The target, a DUF1400 domain-containing protein from Cyanophyceae: MRLFSLLLRYGFASWVSAAIVFSSTSVFAAERVVLKYRAFRESIAIEDLTKFARTGEMSPDLRVNLALARQDPQTIRQSLTNTVTVDPILLDRFLNNALGELLLDEIGKTIHPPSRQANRQALRAAITLSARDRQLSLLEILQNYPTTDVEVEGDRLEAVYSQLRRLEGTLKNFLK

The starting binder, a 63-residue minibinder with three helices: MSEFEKEFIEAMSMEDLEVALEYAEEALKSKDISPERREAVEDFAENIKNEIEIKEREAKLLQ

Here is the predicted structure of the unmutated complex.
Amino acid sequence: MRLFSLLLRYGFASWVSAAIVFSSTSVFAAERVVLKYRAFRESIAIEDLTKFARTGEMSPDLRVNLALARQDPQTIRQSLTNTVTVDPILLDRFLNNALGELLLDEIGKTIHPPSRQANRQALRAAITLSARDRQLSLLEILQNYPTTDVEVEGDRLEAVYSQLRRLEGTLKNFLK
Amino acid sequence: MSEFEKEFIEAMSMEDLEVALEYAEEALKSKDISPERREAVEDFAENIKNEIEIKEREAKLLQ
């Protein structure tokens, strides 16, 4: 009952409209992750991350890049694929208020466009699109990020997952 | 602050309220924050502090 009363039909329509815009412009989906760690800065194809997440198999470039960035492949795979369960309508309402904007700004310290310009709208759109099936993962946020290159601060990835888990818990409490 | 935001704050755990307060206070230290956003974040922080006090009081009653 509480979930239904929070599902604003006009808000849902707005959310669908944003999703339509992103799905009609394939140029706005990320193709590469620029992994950053200290002085290390290397491009990794989203396709390589997707295959690694799905199968555990690393392309030669991915294997070398993770080793150079001193990243454990199994830890990275878990960080990419671990999901949180969220109600998409409630999440959209949250991300469009002041509290949600604070969270988007914190995640934006880790996941941002190369320009480092205000990235709140891009991240909101990526998260909203990624949560359409009620499950949200870091891999989906990267896949749906609306710039060709998305930069990831390698030493902050665990914090993003932790923040998503906190959000999951609060959204579940909200529905009780 | 909206009714949704008040309900959301009430749904947050003590640990999440403390984290949210830290984010709010860090945002208020920014020299680039607009007057409108500063006011909204200050109002939000005040409501978080009030909810922390409520949850602390409730926790004491259950001890």

The site was mostly helical. Its hydrophobic surface included target L90, F94, L99, L102, L171 and F174, and its charged residues included the acidic E101, D105 and E106 and the basic R93, R120 and R166. All structures and binding changes described here were predicted by a computational model, not observed in experiments. Each mutant was made from, and compared with, the best design up to that point, called the parent sequence.

The first mutant carried F8→M in binder helix 1, where the phenylalanine lay against target F94, L99, T170 and L171. Predicted affinity was higher, and M8 entered the parent sequence. The methionine kept those contacts and also reached target F174, perhaps because a flexible chain followed this hydrophobic surface better than a rigid ring.

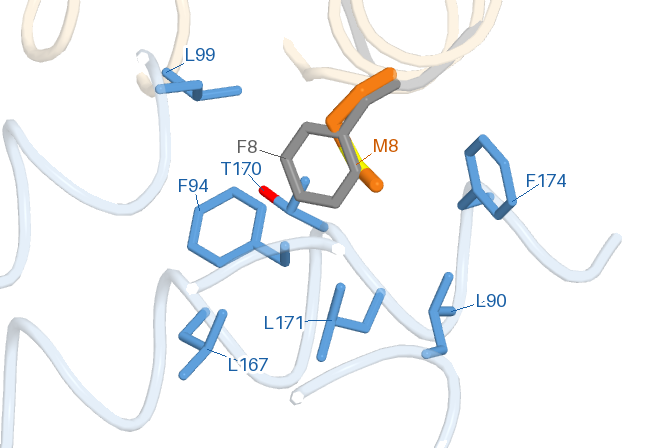
Binder F8→M, with the old side chain in gray, the new one in orange, and target residues including F94, L99 and F174 in blue. In every panel, a dashed line is a polar contact in that particular model; some don't hold up in repeat predictions, and the text doesn't count them.

In binder helix 3, R37→E replaced an arginine that formed salt bridges with target E101 and D105 while lying close to target R120. Predicted binding was far weaker, and the model could not place the binder with confidence. The reversal probably turned attraction to the acidic pair into repulsion.

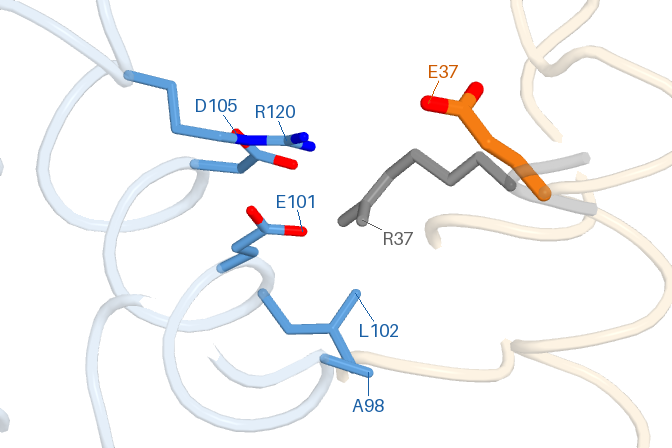
Binder R37→E near target E101, D105 and R120.

Y23→A removed a ring in binder helix 2 that rested on target E106. This mutant was less likely to bind, by the model. No reliable pose emerged, but alanine was presumably too short to cover the surface that the tyrosine had reached.

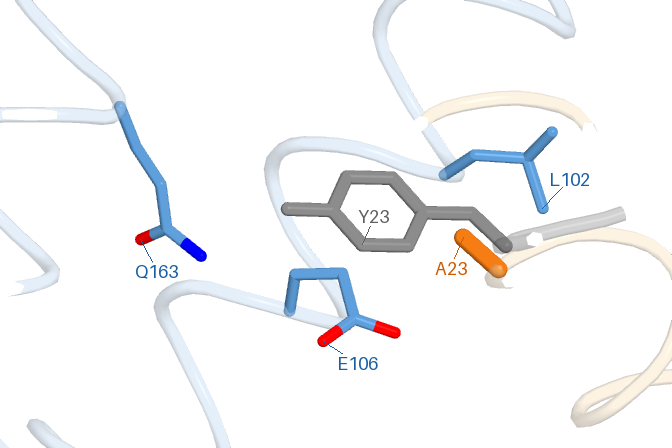
Binder Y23→A beside target L102, E106 and Q163.

The next mutant combined M12→E, at a binder loop residue touching target T170, with R37→I, at the arginine paired with target E101 and D105. Together they were predicted to impair binding severely, and the binder's placement became uncertain. Losing the salt bridges was a plausible cause, though the new charge in the loop could also have contributed.

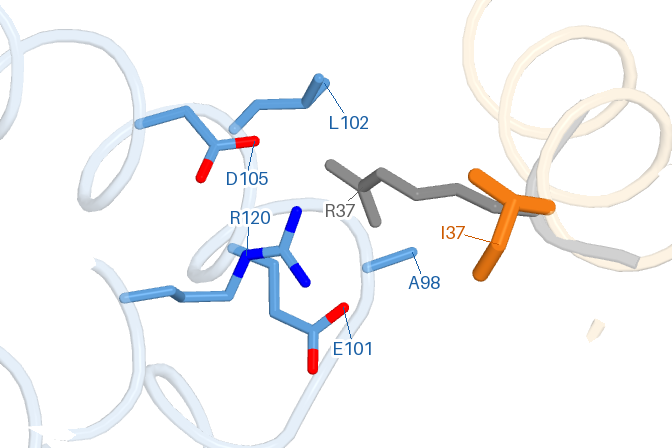
Binder R37→I, overlaid on the parent's pose, near target E101, D105 and R120.

A11→S and F44→I came together. Binder A11, in helix 1, touched target N173 and F174, with a backbone hydrogen bond to N173, while binder F44, in helix 3, lay on target L99 and L102. Predicted affinity was much higher, and both replacements were carried forward. S11 retained only the F174 contact, I44 sat against target A98 and L99, and binder M8 lost touch with target L171. These contacts did not explain the gain, and neither replacement could be credited alone.

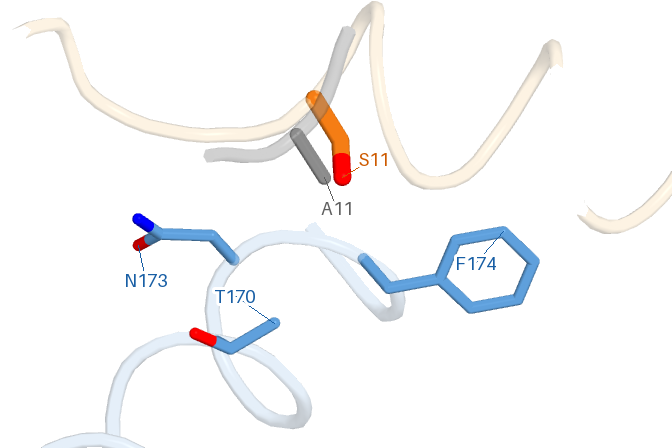
Binder A11→S beside target T170, N173 and F174.

On this new parent sequence, R37→I was paired with the reversion I44→F, changing the binder residues that met target E101 and D105 and target A98 and L99, respectively. The model made this mutant far less likely to bind and gave no dependable pose. It removed the salt bridges and undid part of the preceding change, and either might have been costly.

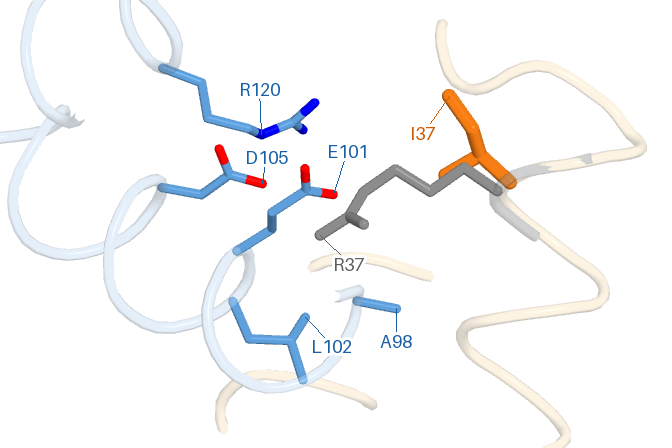
Binder R37→I, superimposed on the parent's pose, with target A98, E101, L102 and D105.

E5→F changed a glutamate in binder helix 1 that leaned on target N97 and hydrogen-bonded to the backbone of target A98. Predicted affinity was much lower. There was no trustworthy structure to inspect, but a bulky aromatic ring may have fitted poorly beside the polar asparagine and the neighboring backbone.

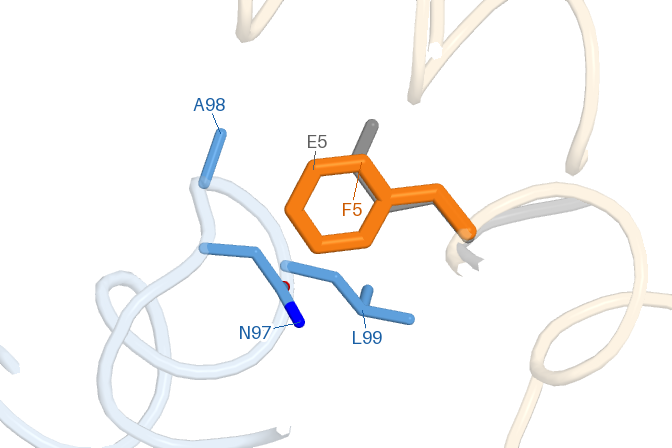
Binder E5→F, laid onto the parent's pose, beside target N97, A98 and L99.

In binder helix 2, E15→R reversed the charge of a residue that lay against target R166 and formed a salt bridge with it. Predicted binding was essentially unchanged, and the parent sequence kept E15. The new arginine sat near the like charge of R166 at no apparent cost, suggesting that this salt bridge contributed little, as is common for ion pairs exposed to water.

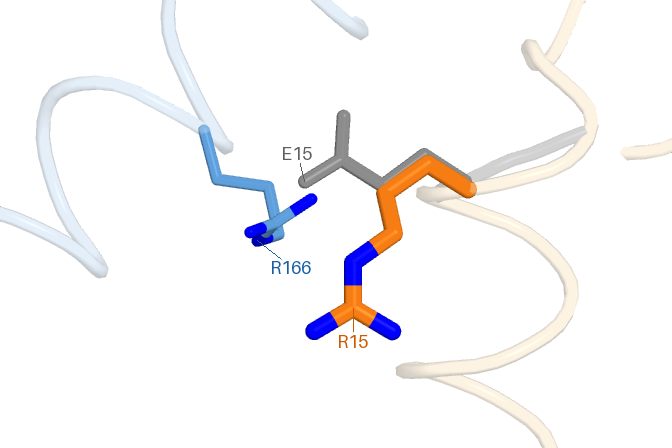
Binder E15→R next to target R166.

A40→I enlarged a residue in binder helix 3 that only grazed target A98. Predicted affinity stayed about level, so the replacement was not kept. Isoleucine made the same marginal contact, and binder R37 no longer rested against target R120. The added bulk apparently found nothing more to bury.

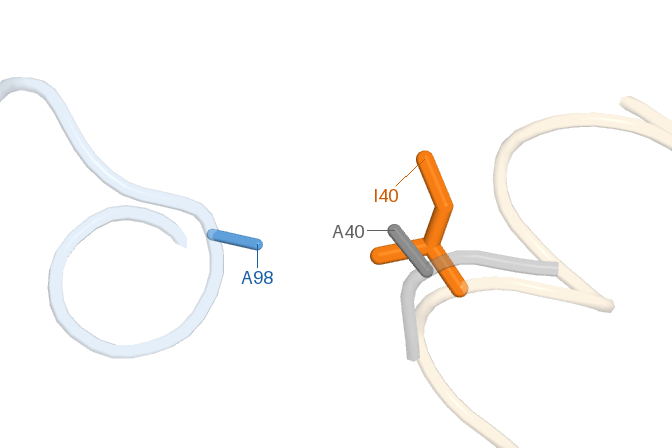
Binder A40→I next to target A98.

Another mutant carried D16→N and A24→Y, both in binder helix 2. D16 lay against target R166, forming a salt bridge with it and a hydrogen bond with target T170, whereas A24 scarcely reached target L102. The pair was predicted to impair binding greatly, leaving the pose unresolved. The tyrosine may have been too large for its position, although this mutant alone could not separate the two effects.

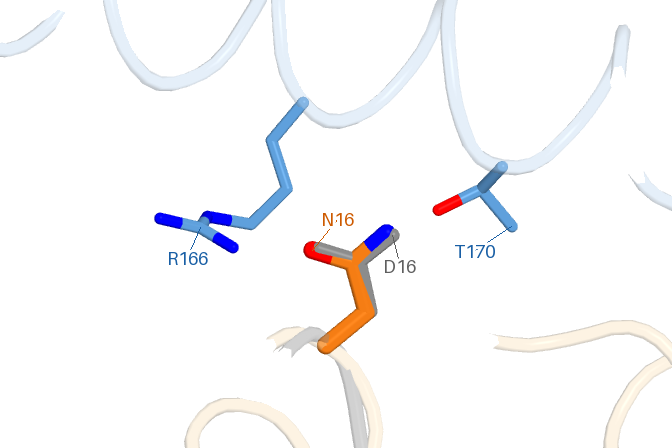
Binder D16→N, overlaid on the parent's pose, near target R166 and T170.

In binder helix 1, E5→R altered the residue contacting target N97 and the A98 backbone, and S11→M altered the one touching target F174. By the model, this mutant was about as likely to bind as the parent sequence, and neither replacement was retained. R5 lay along target N97 and L99 without the hydrogen bond, and M11 touched target N173 and F174. Unless the two changes offset each other, position 5 needed neither its negative charge nor that hydrogen bond.

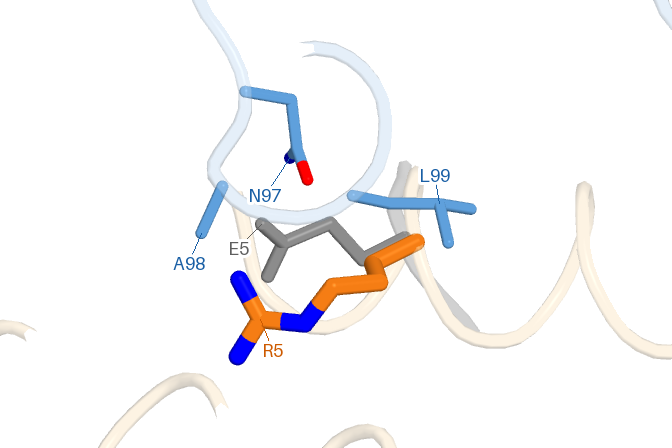
Binder E5→R beside target N97, A98 and L99.

D16→I, made alone, replaced the binder aspartate that engaged target R166 and T170. Predicted affinity hardly moved, and D16 stayed in the parent sequence. Isoleucine simply rested on T170. Elsewhere, binder E5 gained a hydrogen bond to the backbone of target L99, binder M12 reached that same leucine, and binder E15 stopped packing against R166. The aspartate's polar contacts thus seemed replaceable, which cast suspicion on A24→Y in the earlier pair.

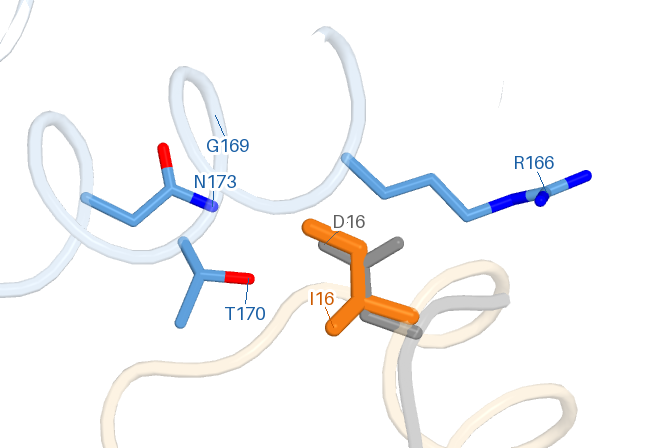
Binder D16→I among target R166, G169, T170 and N173.

F4→R changed a ring in binder helix 1 that nestled among target L90, R93, F94, N97 and F174. Predicted binding became far weaker. The arginine lost that packing and brought a positive charge close to R93, so the likely cost was lost hydrophobic burial compounded by repulsion.

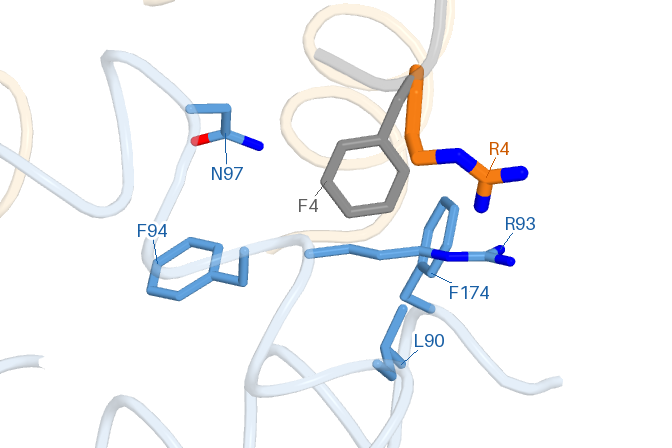
Binder F4→R among target L90, R93, F94, N97 and F174.

F4→Y, at that same ring, was combined with D16→P, at the binder's partner for target R166 and T170. Affinity was predicted to be much lower, and no pose could be assigned reliably. Proline might have disturbed the backbone of helix 2, or the tyrosine hydroxyl might have been hard to bury, and the two explanations could not be told apart.

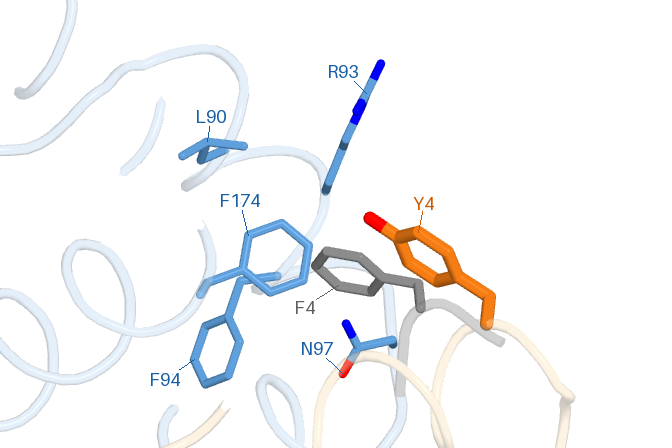
Binder F4→Y, laid onto the parent's pose, among target L90, R93, F94 and F174.

A20→K and R37→F changed a residue in binder helix 2 that just brushed target L99 and L102, along with the arginine bridging target E101 and D105. This mutant was far less likely to bind, by the model, and its position on the target was uncertain. As in every mutant that replaced R37, the acidic pair presumably lost its partner, and a lysine facing leucines may have added to the penalty.

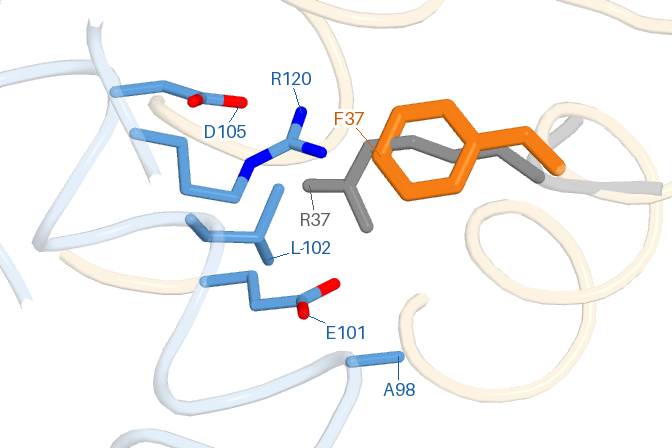
Binder R37→F, superimposed on the parent's pose, near target E101, D105 and R120.

E5→Q was paired with A20→F, replacing the binder glutamate beside target N97 and A98 and the alanine at the fringe of target L99 and L102. The combination was predicted to improve binding and became the parent sequence. Q5 lay against N97 and L99, while F20 reached target F94, L99, L103 and R166. Binder Y23 gained contacts with target L102 and L103, and binder E15 packed less against R166 but kept its salt bridge. The ring plausibly filled hydrophobic space that alanine had left empty, though its effect was not isolated from that of Q5.

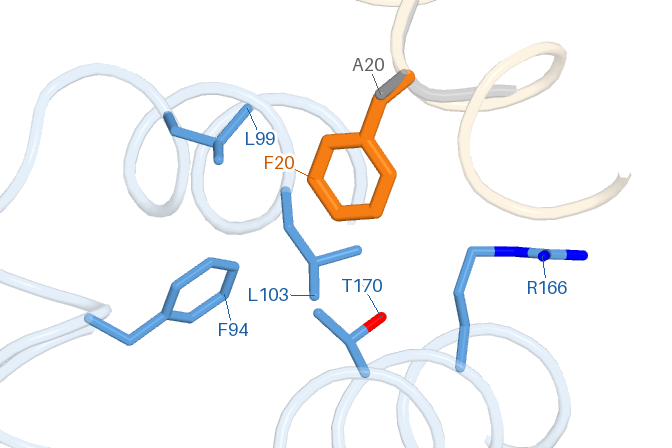
Binder A20→F among target F94, L99, L103, R166 and T170.

The best design overall carried E5→Q, F8→M, A11→S, A20→F and F44→I. Its interface was modelled with confidence, and its predicted binding was far stronger than that of the starting binder.

Its sequence: MSEFQKEMIESMSMEDLEVFLEYAEEALKSKDISPERREAVEDIAENIKNEIEIKEREAKLLQ

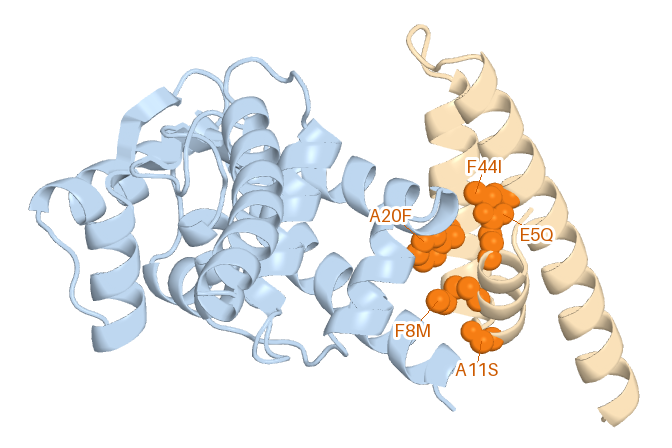
The whole final complex, with the target in pale blue, the binder in pale orange, and side chains that differ from the start as orange spheres.

For this target, the predictions favored a binder that covered the hydrophobic surface around target F94, L99 and F174 and offered a positive charge to target E101 and D105. On the binder, the clearest preferences were phenylalanine at 4, methionine over phenylalanine at 8, tyrosine over alanine at 23, and arginine at 37. Serine at 11 with isoleucine at 44, and glutamine at 5 with phenylalanine at 20, were favored as pairs. Binder positions 15, 16 and 40 each tolerated a quite different side chain, and the individual salt bridges to target R166 appeared dispensable.

The predictions argued against replacing binder R37, putting a positive charge at 4, placing an aromatic ring at 5 instead of a long polar side chain, or trimming the ring at 23. Tyrosine at 4 or 24, glutamate at 12, proline at 16 and lysine at 20 were suspect too, but each appeared only alongside another replacement.